# Nanobody mutations against a plant glutaredoxin

The target is glutaredoxin from land plants (Embryophyta).

Target sequence: MATDKVSQLISSNAVQVFTKPYCGFCRRVRQLLKELRAEFKTYDLEWEPDGREMQKALAELTGRSTVPNVFIGGKNVGGCDEITSLHEAGKLVPMLTESGALPEVVAEAQGLPISA

Starting nanobody, numbered sequentially: QVQLVETGGGLVQPGGSLRLSCTASGFTSSFGMENWVRQAPGKGLEWLSGISILFGRIYYADSVKGRFTISRDNAKNTLYLQMNSLQPDDTAVYFCARIDLGATNRFTLYWGQGTQVTVSS

Structure prediction before any mutation:
Amino acid sequence: MATDKVSQLISSNAVQVFTKPYCGFCRRVRQLLKELRAEFKTYDLEWEPDGREMQKALAELTGRSTVPNVFIGGKNVGGCDEITSLHEAGKLVPMLTESGALPEVVAEAQGLPISA
Amino acid sequence: QVQLVETGGGLVQPGGSLRLSCTASGFTSSFGMENWVRQAPGKGLEWLSGISILFGRIYYADSVKGRFTISRDNAKNTLYLQMNSLQPDDTAVYFCARIDLGATNRFTLYWGQGTQVTVSS
Repeated sequence: MATDKVSQLISSNAVQVFTKPYCGFCRRVRQLLKELRAEFKTYDLEWEPDGREMQKALAELTGRSTVPNVFIGGKNVGGCDEITSLHEAGKLVPMLTESGALPEVVAEAQGLPISA
Repeated sequence: QVQLVETGGGLVQPGGSLRLSCTASGFTSSFGMENWVRQAPGKGLEWLSGISILFGRIYYADSVKGRFTISRDNAKNTLYLQMNSLQPDDTAVYFCARIDLGATNRFTLYWGQGTQVTVSS
């Protein structure tokens, strides 16, 4: 149940972030994604009724029990430090773009000159 | 120096099948989208299908859904287009086009030289 739900959230959303309330690193990750204008979804492991089971499933899937726990395009990226490092290396924006969280690449491909 | 090279074009009878290949070389980015685009005689470019390089997300134009299948072999840096149930209207030059993503949201668009597909009885 929780394993299937984690997998569905990860596969359904270009960016999926698992969070808890009062988490400073979670706020930093959300703020960065907002500043980049990326589409993302959050799932609160404390406030949701199944949060404990979801956290256990995440730890089994990724080896990571901490928050924030970030997935882009279904790939586990890690937490705040990992996201910040990707951004500083110039890799976060192209990764977000290719995942569909910044949907410009698909629109650009479809807008290639097709007629007159 | 970057390069896209298409192969696999040719003459085929209506109802036939053909597989196009596009080998990419010289690209340093692992991010972007590779596409098939065609140009029929006397007409503009028509985007057919695309696949994202890192995550493998696949997109089709409605005109080719169900008949054409895009795929990519990442180890060979080769993009494929399997074309089935070909009809004379599919006659065109088929191009490989790559949208290459850098550190920003800006794109660089690269084109191959094209390969001719002719469908006639």

All structures and binding changes described here are computational predictions, not laboratory measurements.

## Round 1: F to W at position 55

Binder F55, in the CDR2 loop, receives a larger aromatic side chain. Its original contacts are unknown because the starting nanobody cannot be placed reliably on the target.

The variant ranks worse, and the starting design remains the parent sequence, the best so far. The variant's placement is also uncertain, so contacts cannot explain the loss.

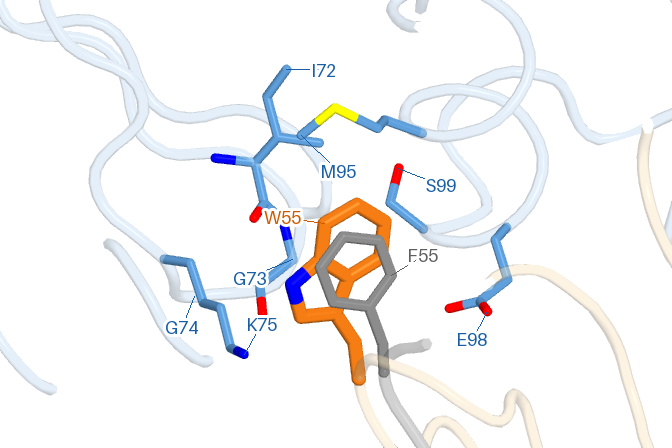
F to W at position 55, with the old side chain gray, the new one orange, and target residues, including I72, K75 and M95, blue. In every panel, a dashed line is a polar contact in that particular model; a bond that most other predictions lack is treated as absent in the text.

## Round 2: F to D at position 55, R to Y at position 57

In CDR2, an acid replaces an aromatic ring, and a phenol replaces a positive charge. Neither old residue has known partners.

The pair ranks worse and is dropped. No dependable binding mode appears, and either mutation could be responsible.

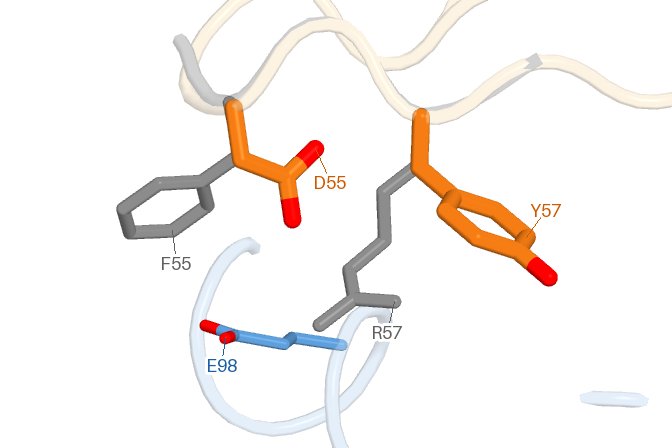
F to D at position 55 and R to Y at position 57 near target E98, with the old binder overlaid on the new pose.

## Round 3: F to V at position 31

Binder F31, a CDR1 residue with undetermined contacts, becomes a small, branched hydrophobe.

This is expected to reduce affinity, so F31 stays. Lost surface area may matter, but the complex is too uncertain to show it.

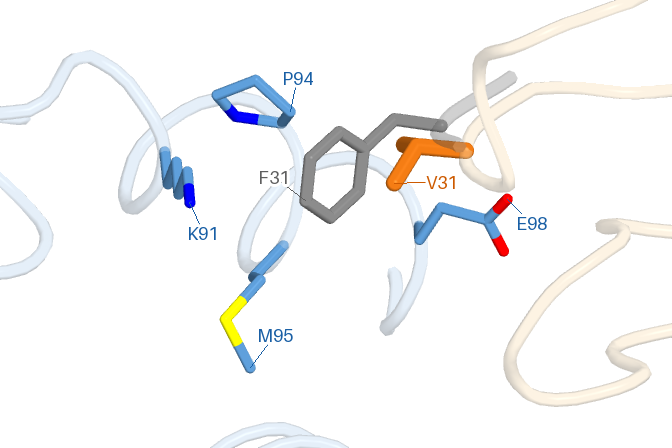
F to V at position 31, with target K91, P94 and M95.

## Round 4: S to P at position 52, I to M at position 53

Proline removes a hydroxyl and constrains the CDR2 backbone, while methionine adds side-chain flexibility next door. What binder S52 and I53 touch is unresolved.

Together they rank worse and are discarded. With no trustworthy structure, the cause remains open.

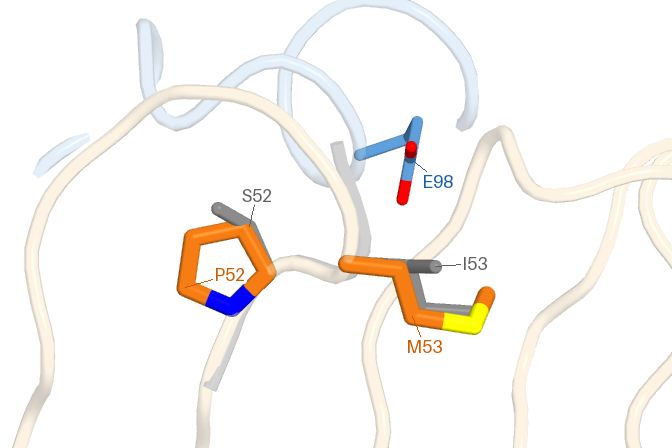
S to P at position 52 and I to M at position 53 near target E98, with the old binder overlaid on the new pose.

## Round 5: F to L at position 55

Leucine keeps the hydrophobic character of binder F55, whose partners are unassigned, but lacks its ring.

Predicted affinity falls, and the parent sequence stands. Although the geometry is unreliable, this suggests that hydrophobicity alone is insufficient here.

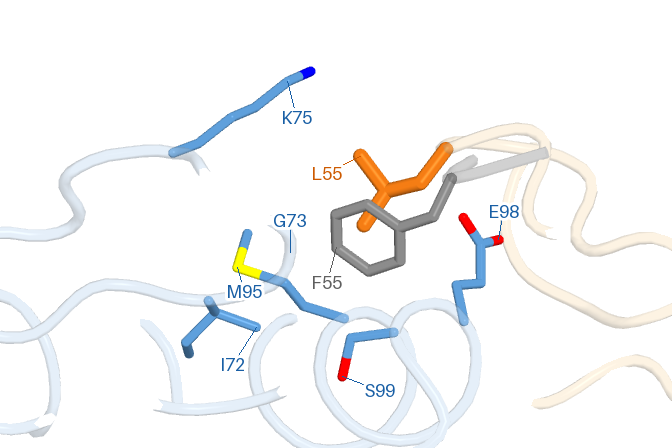
F to L at position 55, with target I72, K75 and M95.

## Round 6: F to H at position 55

Histidine offers a smaller, more polar ring at the same CDR2 position.

It ranks worse and is set aside, again without a settled orientation. Aromatic character alone does not seem enough to replace phenylalanine.

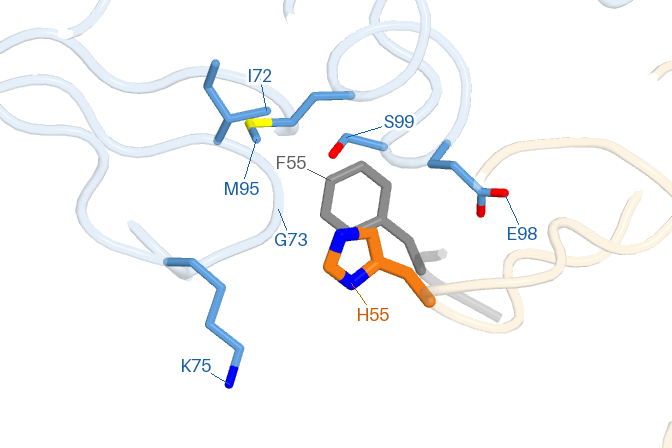
F to H at position 55, with target I72, K75 and M95.

## Round 7: F to I at position 31

Binder F31, its contacts still undefined, becomes isoleucine, one carbon larger than valine.

The mutation is expected to reduce affinity and is not kept. No contacts can be trusted, but both branched replacements may lack the reach or flat face of a ring.

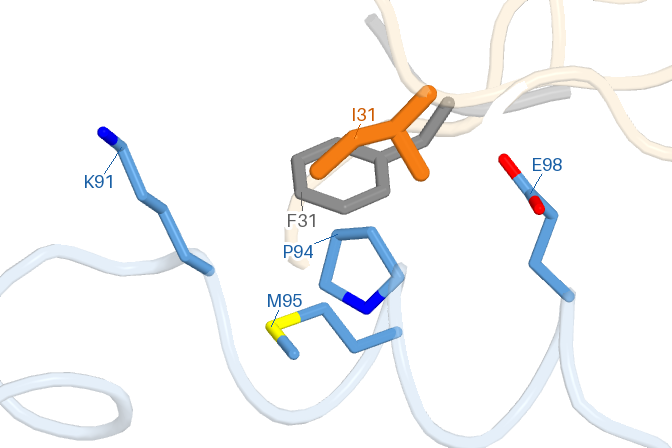
F to I at position 31, with target K91, P94 and M95.

## Round 8: I to E at position 53, L to G at position 101

CDR2 gains a negative charge and CDR3 loses a side chain. Neither original hydrophobic residue has established contacts.

This combination ranks worse, leaving the parent sequence unchanged. The uncertain complex offers no explanation, and the two effects cannot be separated.

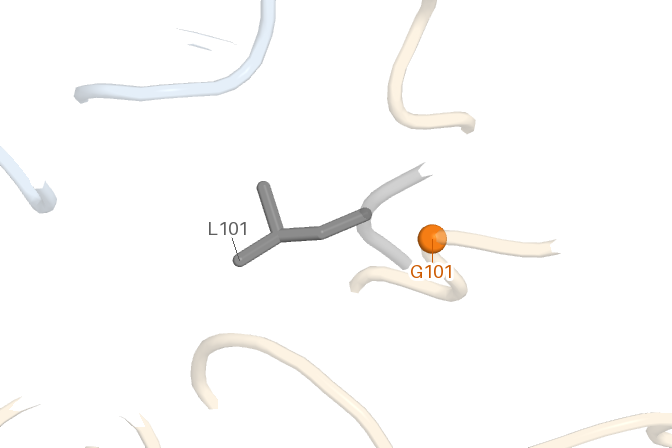
L to G at position 101, with the old binder overlaid on the new pose and no target residue close enough to draw.

## Round 9: F to T at position 55

A short side chain bearing a hydroxyl replaces binder F55, whose surroundings remain unclear.

Threonine ranks worse, so phenylalanine is retained. Losing the broad nonpolar ring is a plausible cause, though no reliable placement supports it.

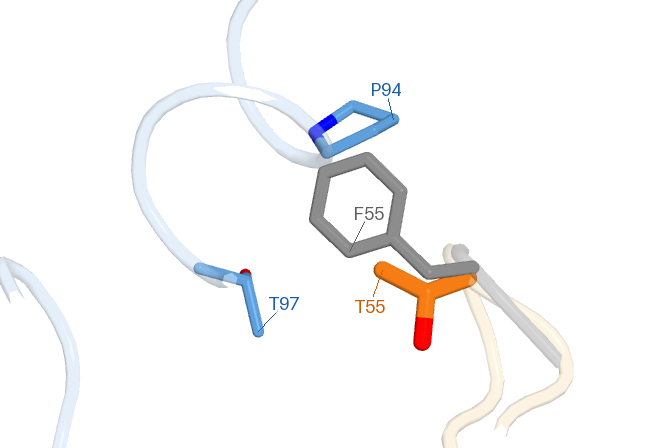
F to T at position 55 with target P94 and T97, and the old binder overlaid on the new pose.

## Round 10: L to T at position 54

Binder L54, a CDR2 residue without assigned contacts, becomes the smaller, polar threonine.

The variant ranks better and becomes the parent sequence. The nanobody now has a credible placement, in which T54 hydrogen-bonds to target E98 through both backbone and side chain. These bonds probably help position the loop, although they do not show that a hydroxyl is required.

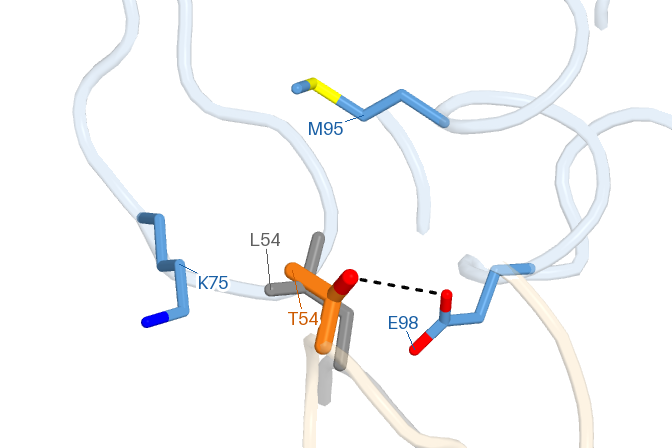
L to T at position 54, with target K75, M95 and E98.

## Round 11: R to Y at position 57

Binder R57, in CDR2, hydrogen-bonds to the backbone of target S99. Tyrosine replaces its flexible, charged chain with a neutral ring.

The result ranks far worse, and R57 stays. The complex loses its well-defined arrangement, possibly because the charge is gone or the ring is hard to accommodate.

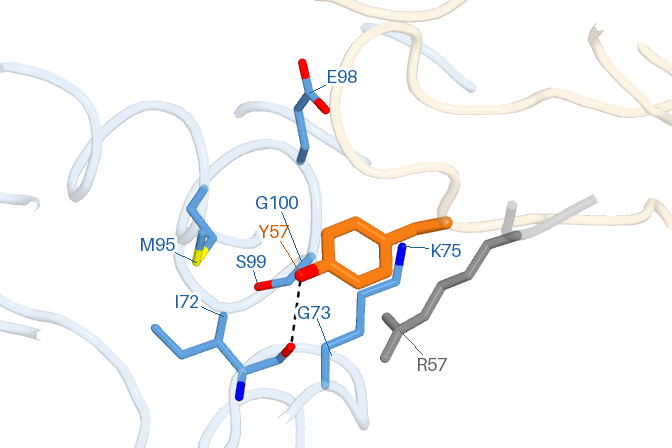
R to Y at position 57, with target G73, E98 and S99.

## Round 12: N to G at position 105

In CDR3, binder N105 only grazes target V93 and V105. Glycine removes its side chain.

This is expected to enhance affinity and is carried forward. G105 brushes target V93 and T97, which explains little. Elsewhere, binder M33 and W47 gain packing against target A109 and Q110 respectively, and binder S52 gains a hydrogen bond to target E98, while binder Y59 loses contact with Q110. Glycine's backbone freedom may let the wider interface settle differently.

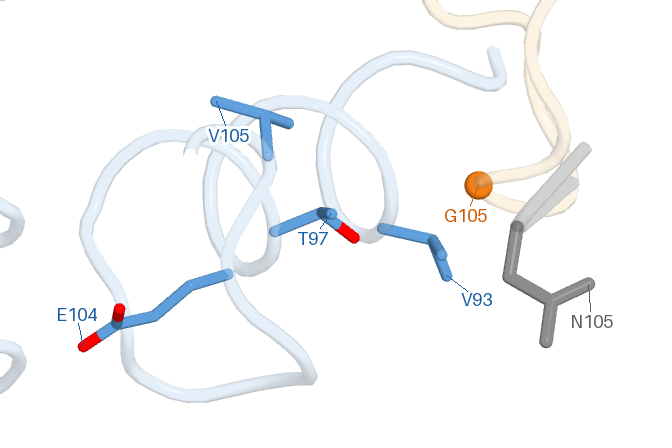
N to G at position 105, with target V93, T97 and V105.

## Round 13: T to F at position 54, F to A at position 107

Binder T54 rests against target K75 and makes its backbone and side-chain hydrogen bonds to E98. Binder F107, in CDR3, lies against target E108. The mutations add a ring to one loop and remove one from the other.

The pair ranks far better and becomes the parent sequence. F54 lacks the hydroxyl bond but keeps the backbone bond and packs against both K75 and M95 of the target. A107 has no consistent partner. Binder L45 and L101 also lose their respective contacts with target I114 and P94.

A ring plausibly suits methionine and the hydrocarbon stem of lysine, perhaps fitting them better than the original leucine. Neither mutation is tested alone, however, so the gain belongs to the pair.

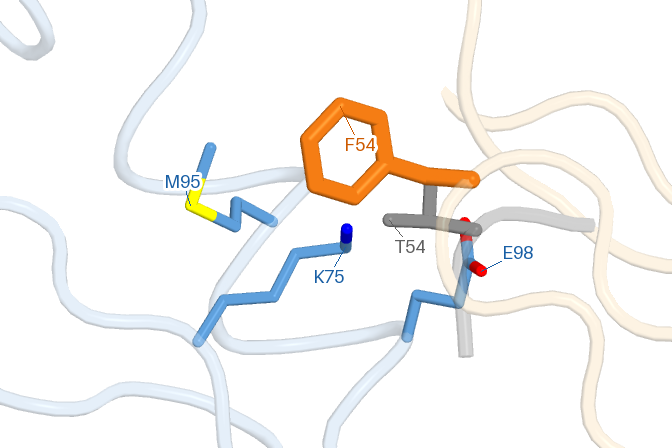
T to F at position 54, with target K75, M95 and E98.

## Round 14: G to N at position 32, G to E at position 102

Binder G32, in CDR1, hydrogen-bonds through its backbone to target E98, while G102, in CDR3, lightly touches target P94. Both acquire side chains.

Predicted affinity drops sharply, and both glycines are retained. The nanobody can no longer be placed reliably. Crowding, backbone strain or repulsion between the new glutamate and E98 could contribute, but neither mutation can be singled out.

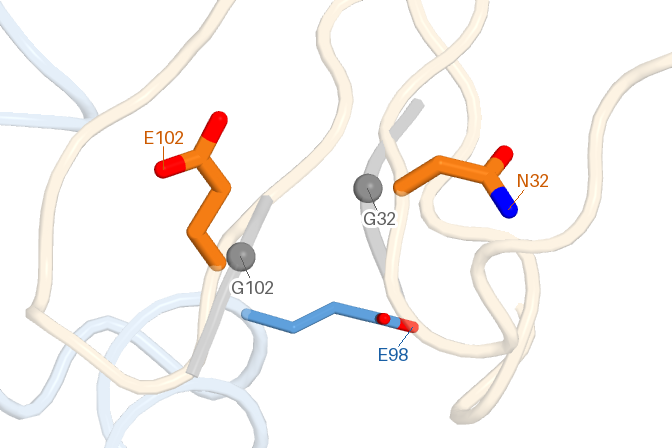
G to N at position 32 and G to E at position 102, with target E98.

## Round 15: R to K at position 57

In the current parent sequence, binder R57 makes only glancing contact with target G73, E98 and S99. Lysine preserves its charge and flexibility.

The ranking is essentially unchanged, and arginine stays. K57 has no persistent target contact, so a specific hydrogen bond seems unnecessary here. Charge or shape may better explain the earlier tyrosine result.

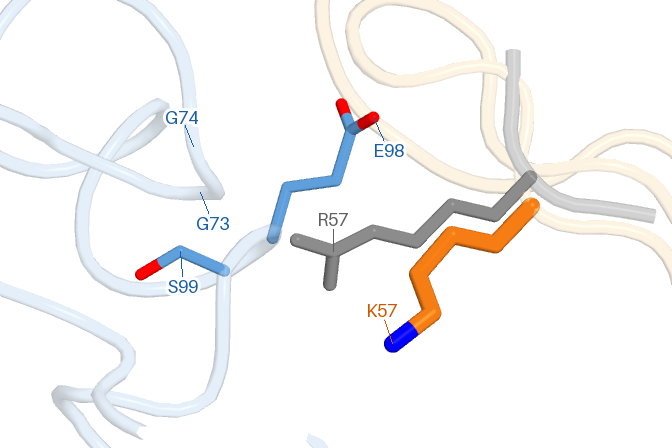
R to K at position 57, with target G73, E98 and S99.

## Round 16: F to Y at position 55

Binder F55 now nestles among target I72, G73, K75, M95, E98 and S99, with a backbone hydrogen bond to E98. Tyrosine adds a hydroxyl to its ring.

The variant ranks worse and is not kept. Y55 preserves those contacts and adds a hydrogen bond to the backbone of I72, so contacts alone do not explain the loss. Burying the hydroxyl may cost more than the new bond returns.

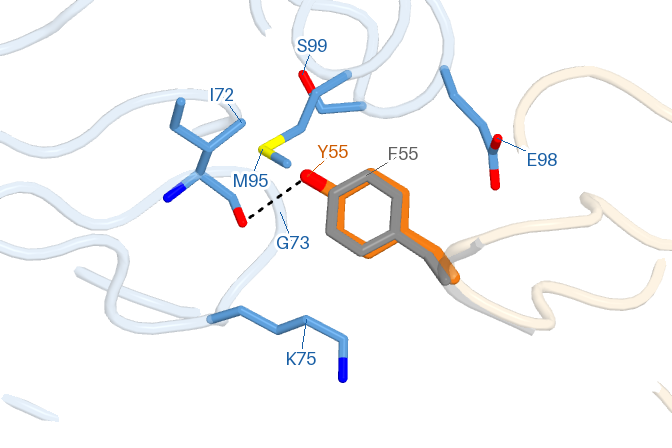
F to Y at position 55, with target I72, G73 and M95.

## What this target wants from a binder

The best design comes from round 13 and ranks far better than the start. It carries L to F at position 54, N to G at position 105 and F to A at position 107.

Final sequence: QVQLVETGGGLVQPGGSLRLSCTASGFTSSFGMENWVRQAPGKGLEWLSGISIFFGRIYYADSVKGRFTISRDNAKNTLYLQMNSLQPDDTAVYFCARIDLGATGRATLYWGQGTQVTVSS

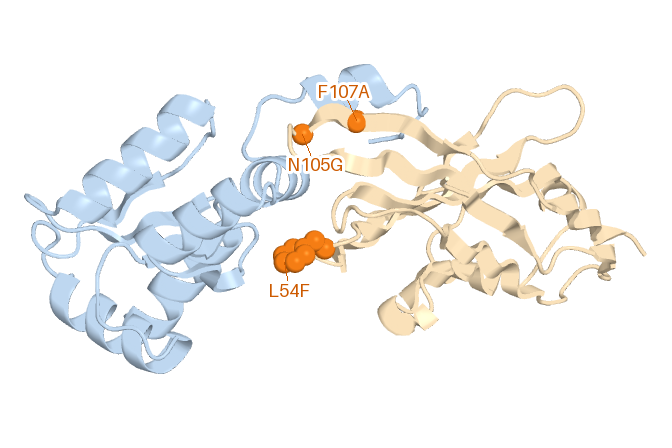
The final complex, with the target pale blue, the binder pale orange and side chains differing from the start as orange spheres.

The confidently predicted interface centers on target E98, on a helix. The predictions favor surrounding this acid with hydrogen bonds from the binder's S52 hydroxyl and the backbones of G32, I53, F54 and F55.

They also favor phenyl rings nearby. Binder F31 covers target K91, P94 and M95, while F54 and F55 span target K75, on a strand, and M95, on the helix. Binder L101 lies against target T97 and E98, and A103 against G90. In a second, largely hydrophobic patch, binder N35, I99, L109 and W111 surround target L112, and framework W47 meets target P113 and I114.

Elsewhere in the binder, the predictions favor glycine at 105 and a flexible, positive side chain at 57, with alanine at 107 supported only alongside F54. They disfavor every tested replacement of F31 or F55, tyrosine at 57, and the paired mutations tried at 52 and 53, 53 and 101, and 32 and 102.